Side-chain chemistry at a nanobody interface with GrpB

A surface that mixes hydrophobic side chains with charged ones poses a double problem: a binder must cover the nonpolar patches while giving partners to the polar groups it removes from water. The largely helical site considered here, on the GrpB protein of Pseudobutyrivibrio xylanivorans, was such a surface. All structures and changes in binding were computational predictions, not measurements.

Target sequence: MQTHHLYVCPEDSAELKRHLAFRDYLRRHPQDREKYGNVKLEAARKYLDDIDKYIEYKSPVIEEIYASIGITK

Starting nanobody: QVQLQESGGGLVQAGGSLRLSCAASERTFGFDAMGWFRQGPGKEREFAAAIAINYPKTYYADSVKGRFTISRDNDKNTVYLQMNSLKPDDTAVYYCAAGDLTFSSSGRVDFIDVYWGQGTQVTVSS

Computed backbone of the complex, before any changes:
């Protein structure tokens, strides 16, 4: 079995893996994809003019998805 | 599949300017933002700038504030990075990004669910 190479910088490597893992997880888990899509719609309706509150509203769902993947923010 | 195509990279002398472009091959509605990351020689990929799709908001890393300006052409799904007062430390591969936003544990804006371009080289000589 080929070992994974570790010469990517830790922050860049972890960030890239987290980004790809999130997308890949949602593609494989339609219920969680729907849950995320719903929270985006709710946040957009509630916070039309305040992107910071829009982003904060989504955070609990995003944290749950990261926990399901096994990654912490 | 979304494809991001960067252009505008090259060699420039310190103090000079470059404008990078990134065109998305598909509609970007549904994304929170487009933006730019960069990775210098022997360094980690770092955030540089982002522009929200549906809000009038831009974000910049401290290292580029006042020198770089991100903008967007609404009709073409294209973002631009105007880079002024370039320094040798700005030498990097610049990657276009598109995706959704979250706050990191430190409270900074970060991307999730990201699509990346292949990168364009910017080299700033002394």
């Amino acid at each position: 079995m080929q070992t994974h190479h570790l010469y990517v910088c830790p922050e860049d490597s972890a960030e890239l893996k987290r980004h790809l893992a999130f997308r890949d997880y949602l593609r494989r888990h339609p219920q969680d994809r729907e849950k995320y899509g719903n929270v985006k719609l709710e946040a957009a309706r509630k916070y039309l003019d305040d992107i910071d509150k829009y982003i904060e509203y989504k955070s609990p769902v995003i944290e749950e998805i990261y926990a399901s993947i096994g990654i912490t923010k | 599949q979304v494809q991001l195509q960067e252009s505008g990279g090259g060699l420039v002398q310190a103090g000079g300017s470059l404008r990078l472009s990134c065109a998305a091959s598909e509609r970007t509605f549904g994304f929170d933002a487009m933006g730019w990351f960069r990775q210098g020689p022997g360094k980690e990929r770092e955030f540089a700038a982002a522009i929200a799709i549906n809000y009038p908001k831009t974000y910049y890393a401290d290292s580029v504030k006042g020198r770089f300006t991100i903008s967007r052409d609404n009709d073409k799904n294209t973002v631009y990075l105007q880079m002024n007062s370039l320094k040798p430390d700005d030498t990097a591969v610049y990657y276009c990004a598109a995706g959704d936003l979250t706050f990191s544990s430190s409270g900074r804006v970060d991307f999730i669910d990201v699509y990346w371009g292949q990168g364009t080289q910017v080299t700033v000589s002394s």

Residues were numbered sequentially along each chain, not by an antibody scheme. Initially, the nanobody's CDR1 lay against target K40, Y54 and K58, CDR2 met the loop at target Y47 to D50, and CDR3 spread across the helices. Each step was made on, and compared with, the best design so far, called the working design.

The first step combined Y59F in CDR2 with Y115F in CDR3, and predicted affinity fell. Binder F59 settled against target I51, which the tyrosine had only grazed, while position 115 stayed against target R23. The pose shifted, however, and binder D110 lost its salt bridge to target R18. Neither mutation could be blamed individually, and the pair was discarded.

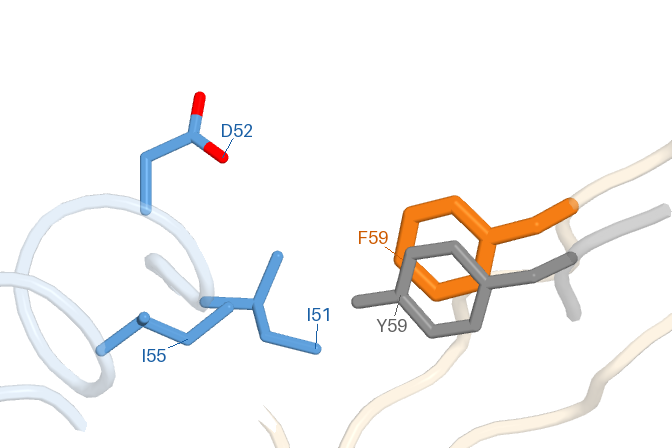
Y59F near target I51, D52 and I55, with the old side chain in gray, the new in orange and target residues in blue. The close-ups each come from a single predicted structure, whose polar contacts are dashed; some don't hold up in repeat predictions, and the text doesn't count them.

F103Y, in CDR3, was predicted to be advantageous and entered the working design. The phenylalanine had rested on target D52, I55 and E56. Tyrosine kept the first two contacts and added a hydrogen bond to that aspartate, suggesting that a ring with a polar tip suited this boundary between hydrophobic and acidic surface.

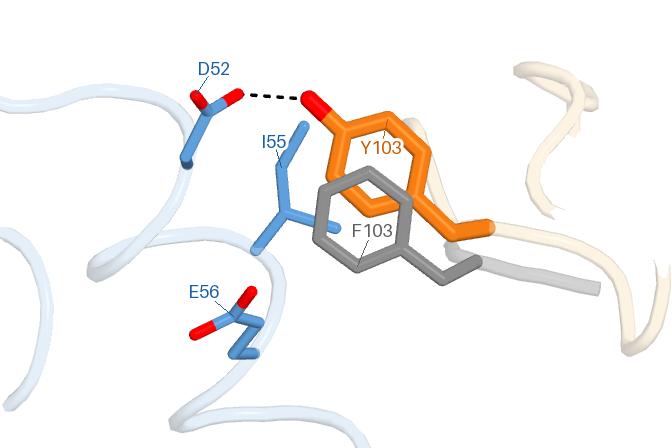
F103Y beside target D52, I55 and E56.

Y55F in CDR2, with L101F and F111A in CDR3, was computed to be strongly unfavorable. Previously, binder Y55 had hydrogen-bonded to the backbone of target Y47, binder L101 had covered target I55, and the backbone of binder F111 had bonded to target H19. The variant could not be placed reliably, so no new contacts were available to explain the loss.

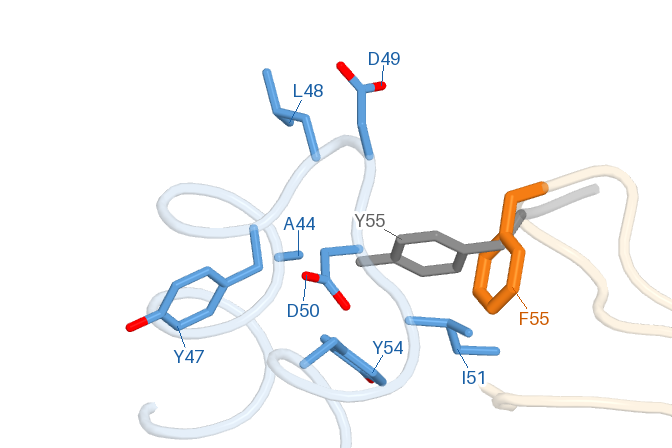
Y55F, laid onto the earlier design's pose, near target Y47 to I51.

With G30T in CDR1, Y55Q in CDR2 and I112V in CDR3, predicted affinity dropped. Binder position 30 lost its backbone hydrogen bond to target K40. The glutamine bonded to the backbone of target L48 and I51 but gave up most of the tyrosine's packing, while the valine exchanged target Y36 for Y66. Any of these could have contributed.

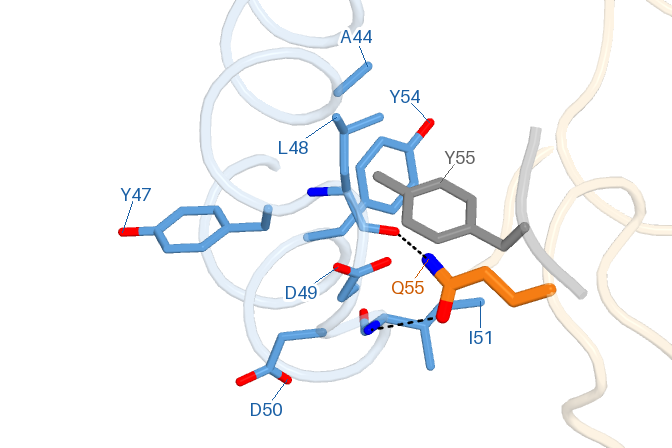
Y55Q near target L48, I51 and Y54.

T102S, in CDR3, was predicted to be damaging. Threonine and serine alike only brushed target I55 and I62. The pose moved when the methyl group was removed, but the local contacts did not explain the result.

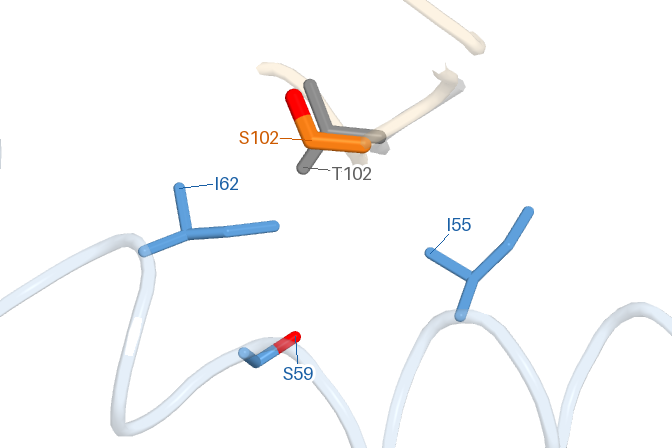
T102S near target I55, S59 and I62.

Pairing F31L in CDR1 with I112V raised predicted affinity, and both were carried forward. Binder position 31 had no stable target contact before or after. The valine remained against target F22 and I62, again trading Y36 for Y66, and neighboring binder D113 gained contact with target L26. The smaller side chain may have fitted this hydrophobic patch better, although an indirect effect of F31L was also possible.

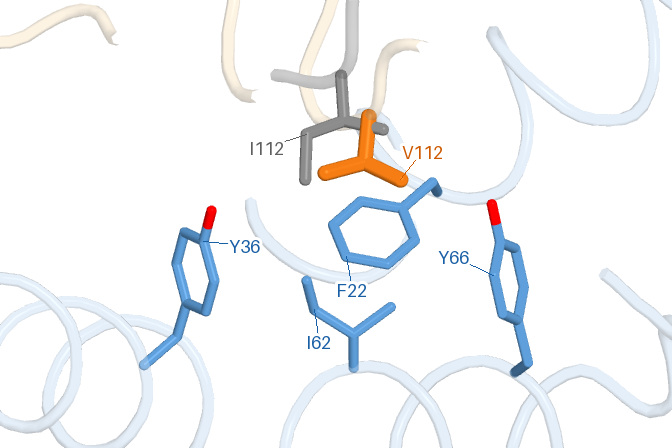
I112V among target F22, Y36, I62 and Y66.

The CDR2 pair Y55F and K57F was computed to be unfavorable. Lacking a hydroxyl, binder F55 lost the bond to the backbone of target Y47, and it no longer lay against target D49 and D50. Binder F57 touched target I51 as the lysine had. Removing a positive charge near an acidic stretch may have mattered, but this step did not separate the mutations.

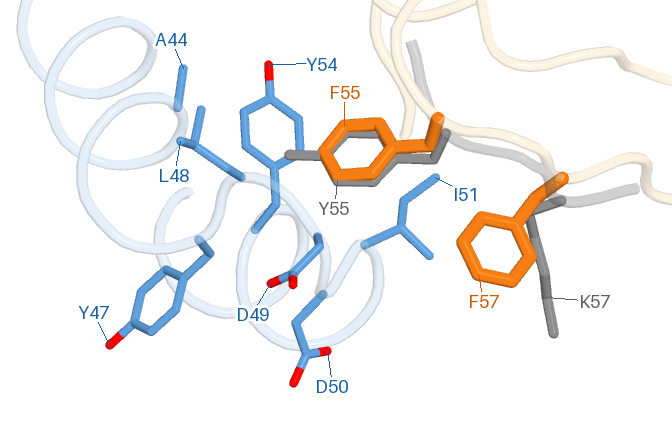
Y55F and K57F beside target Y47 to I51 and Y54.

N54R in CDR2, with S104D and Y115F in CDR3, was predicted to be advantageous, and all three were kept. The arginine hydrogen-bonded to target Y54, where asparagine had made no lasting contact. Binder F115 lay against target R23, which the tyrosine by then only skimmed, and binder D113 gained salt bridges to target R23 and R33. These gains apparently outweighed the loss of contacts between binder residues 102 to 104 and target K73.

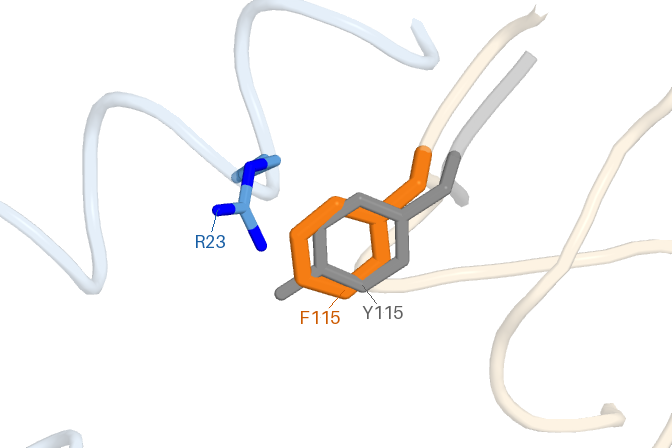
Y115F beside target R23.

The reversions Y103F, V112I and F115Y together lowered predicted affinity. Binder position 103 lost its hydrogen bond to target D52, the isoleucine returned from target Y66 to Y36, and binder Y115 hardly reached target R23. This supported the earlier substitutions as a group without ranking them.

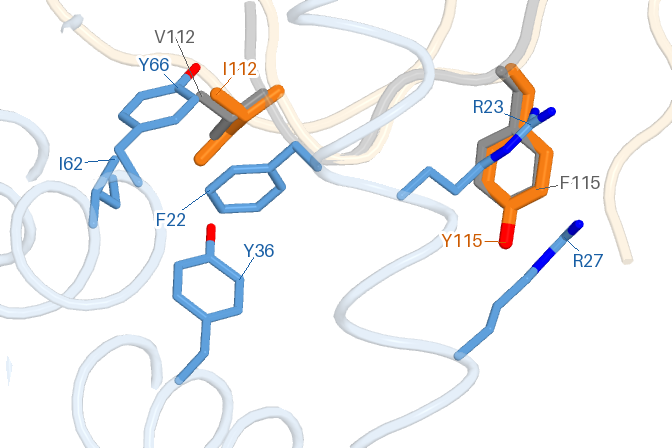
V112I and F115Y near target F22, R23, Y36 and Y66.

D32G, alone in CDR1, was predicted to be severely damaging. The aspartate had formed a salt bridge with target K58 and both packed against and hydrogen-bonded to target Y54, whereas glycine held no contact. Binder D100 picked up these partners, but binder G30 and R54 lost their hydrogen bonds to the target. The aspartate therefore seemed to organize a wider polar network.

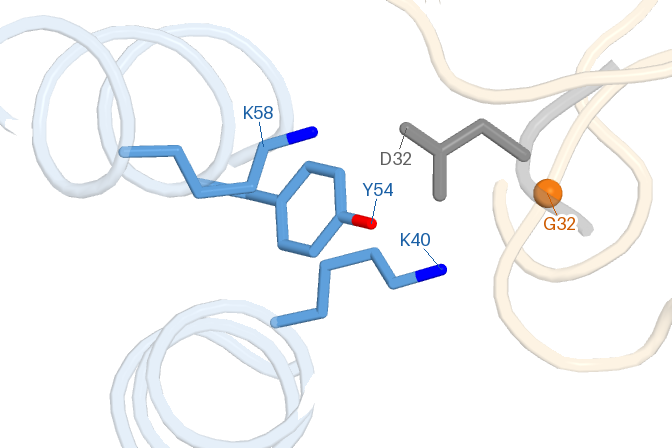
D32G near target K40, Y54 and K58.

When Y55R was combined with D110E in CDR3, predicted affinity fell steeply. Of the tyrosine's broad footprint, arginine retained only target D49. The glutamate lost the aspartate's salt bridge to target R18 and hydrogen bond to target H19, showing that preserving a charge need not preserve its interactions. Some framework contacts with the target also disappeared.

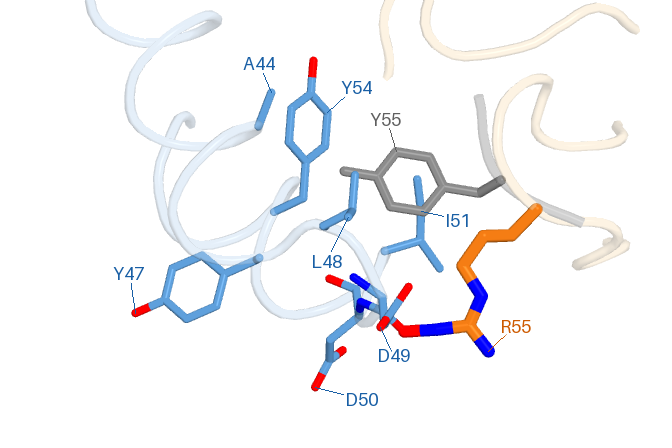
Y55R beside target Y47 to I51 and Y54.

Y55F on its own was predicted to be tolerated, but brought no gain and was not adopted. The hydrogen bond to target Y47 vanished, while the ring stayed against target D49, D50, I51 and Y54. Aromatic packing thus appeared more important than the hydroxyl, which cast suspicion on the mutations that had accompanied Y55F earlier.

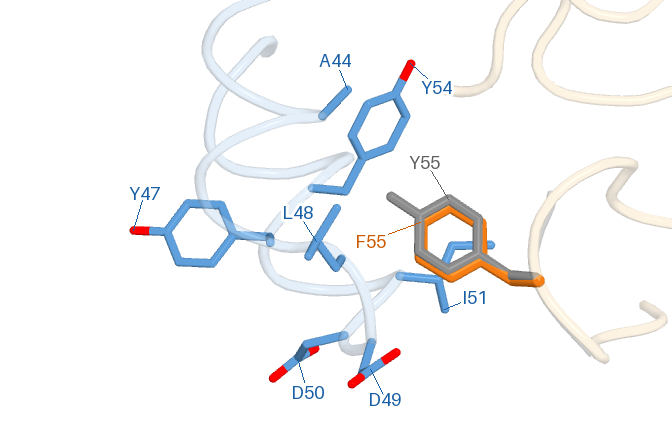
Y55F near target Y47, D49, D50, I51 and Y54.

R54S together with F115Y was predicted to be damaging. The short serine did not replace the arginine's hydrogen bond to target Y54, and tyrosine once more made only glancing contact with target R23, where phenylalanine had packed. Either loss could have been responsible, and a regained contact between binder V114 and target H19 evidently did not compensate.

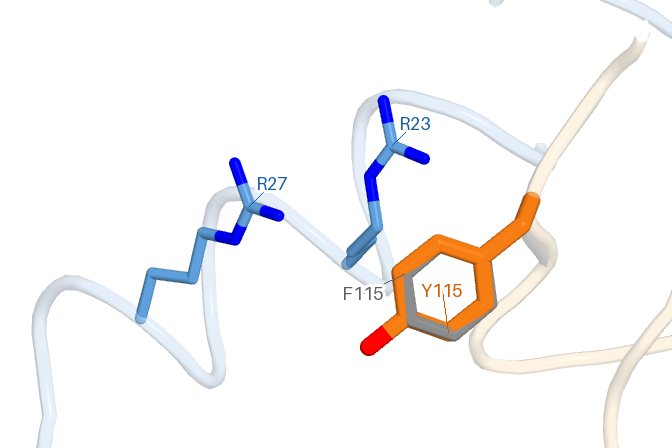
F115Y near target R23 and R27.

The combination of Y55W, V112F and F115S was computed to be highly unfavorable. Tryptophan bonded to the backbone of target L48 but covered less of the loop than tyrosine. Binder F112 met target Y36 instead of Y66, the serine left target R23, and framework residue E44 of the binder lost contacts. Excess bulk at two positions and a missing ring at the third were all plausible causes.

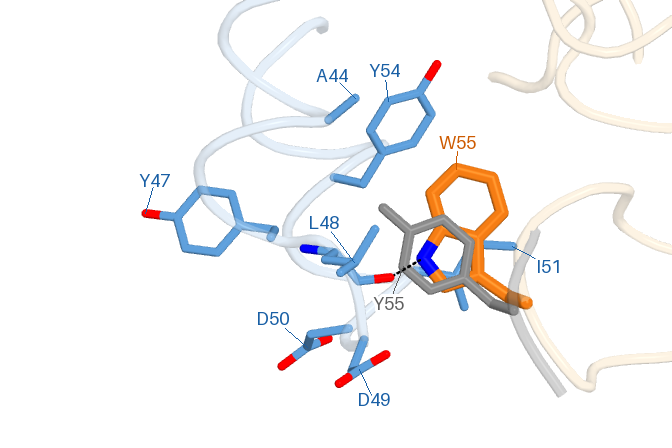
Y55W near target L48, I51 and Y54.

Y59F by itself left predicted affinity essentially unchanged and was not retained. The phenylalanine again sat more closely against target I51 than the tyrosine had, but binder F37 lost its packing with target H19, as did binder Y103 with target D52. The gain and the losses may have cancelled, and the hydroxyl appeared dispensable.

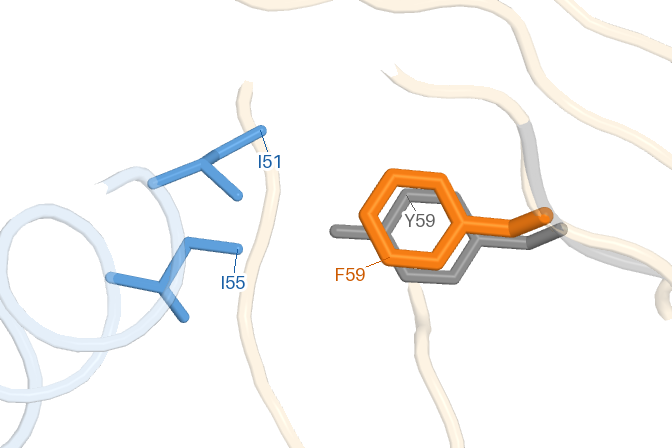
Y59F beside target I51 and I55.

With Y55I in CDR2 and D113A in CDR3, predicted affinity dropped sharply. The mutations removed both the ring that had covered the target loop and the carboxylate that had paired with target R23 and R33. No dependable pose emerged, so their separate effects could not be traced.

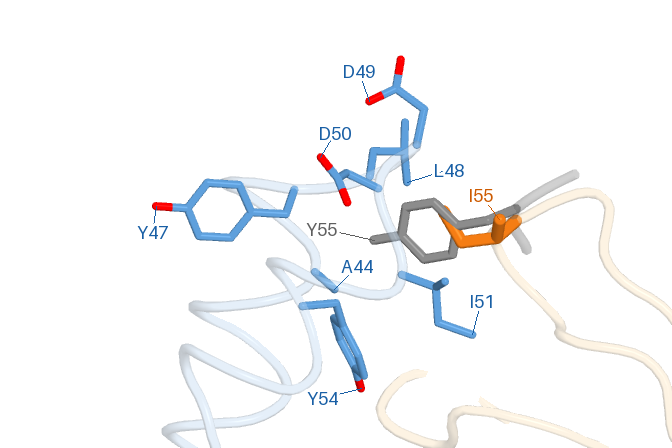
Y55I near target Y47 to I51 and Y54.

Y55R, joined by D100N and Y103F in CDR3, was predicted to be strongly damaging. The arginine formed a salt bridge with target D49 and bonded to the backbone of target L48, yet kept little of the tyrosine's packing. The neutral asparagine still hydrogen-bonded to target Y36 but could not sustain the salt bridge with target K40, and binder F103 lacked the bond to target D52. A new ion pair was apparently a poor exchange for these interactions.

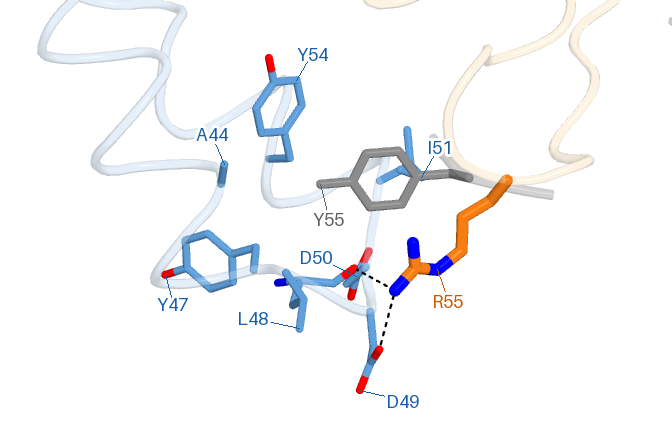
Y55R near target L48, D49 and I51.

The adjacent CDR3 mutations V112L and D113I were computed to be very unfavorable. Leucine kept the valine's contacts with target F22, I62 and Y66. Isoleucine lay against target F22, R23 and Y36, but the aspartate's salt bridges to target R23 and R33 were gone, along with some framework contacts. Loss of the charge seemed the likelier cause, although the larger leucine could not be excluded.

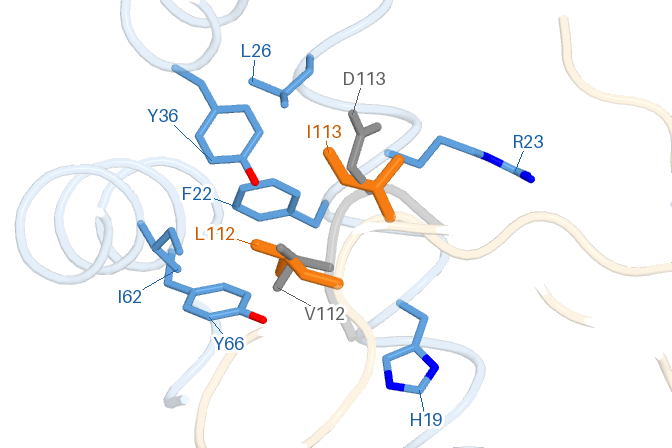
D113I and V112L among target F22, R23, Y36, I62 and Y66.

The best design overall carried F31L, N54R, F103Y, S104D, I112V and Y115F. Its predicted binding was far better than that of the starting nanobody, and its interface was modelled with confidence.

Final nanobody: QVQLQESGGGLVQAGGSLRLSCAASERTFGLDAMGWFRQGPGKEREFAAAIAIRYPKTYYADSVKGRFTISRDNDKNTVYLQMNSLKPDDTAVYYCAAGDLTYDSSGRVDFVDVFWGQGTQVTVSS

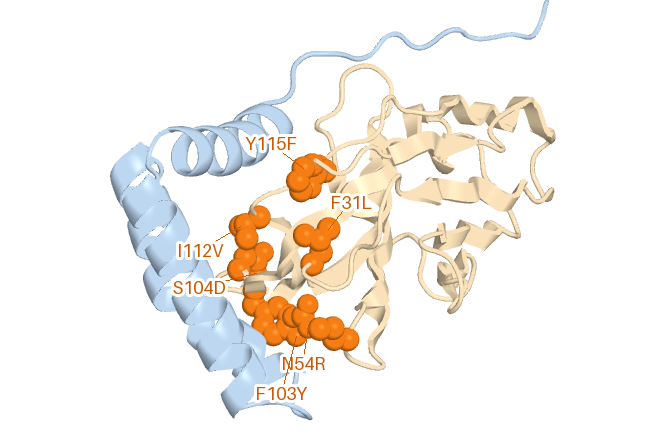
The final complex, with the target in pale blue, the binder in pale orange and the side chains that differ from the start as orange spheres.

Taken together, the predictions favored a binder that met the target's basic residues with aspartates: binder D32 at target K58, D100 at target K40, D110 at target R18, and D113 at target R23 and R33. Only D32 was tested alone, but every variant that replaced one of these fared much worse. The predictions also favored tyrosine or phenylalanine at binder position 55 over the target loop, and tyrosine at 103 to reach target D52. Valine at binder 112 against target F22, I62 and Y66, phenylalanine at 115 against target R23, and arginine at 54 beside target Y54 were supported only in combination with other mutations. Binder framework residues F37, Q39, E44, R45 and W116 completed the modelled interface along target E11 to H19. The changes to avoid, on this evidence, were removing or lengthening those aspartates, trimming binder T102 to serine and, less certainly, placing a nonaromatic residue or tryptophan at 55 or a side chain larger than valine at 112.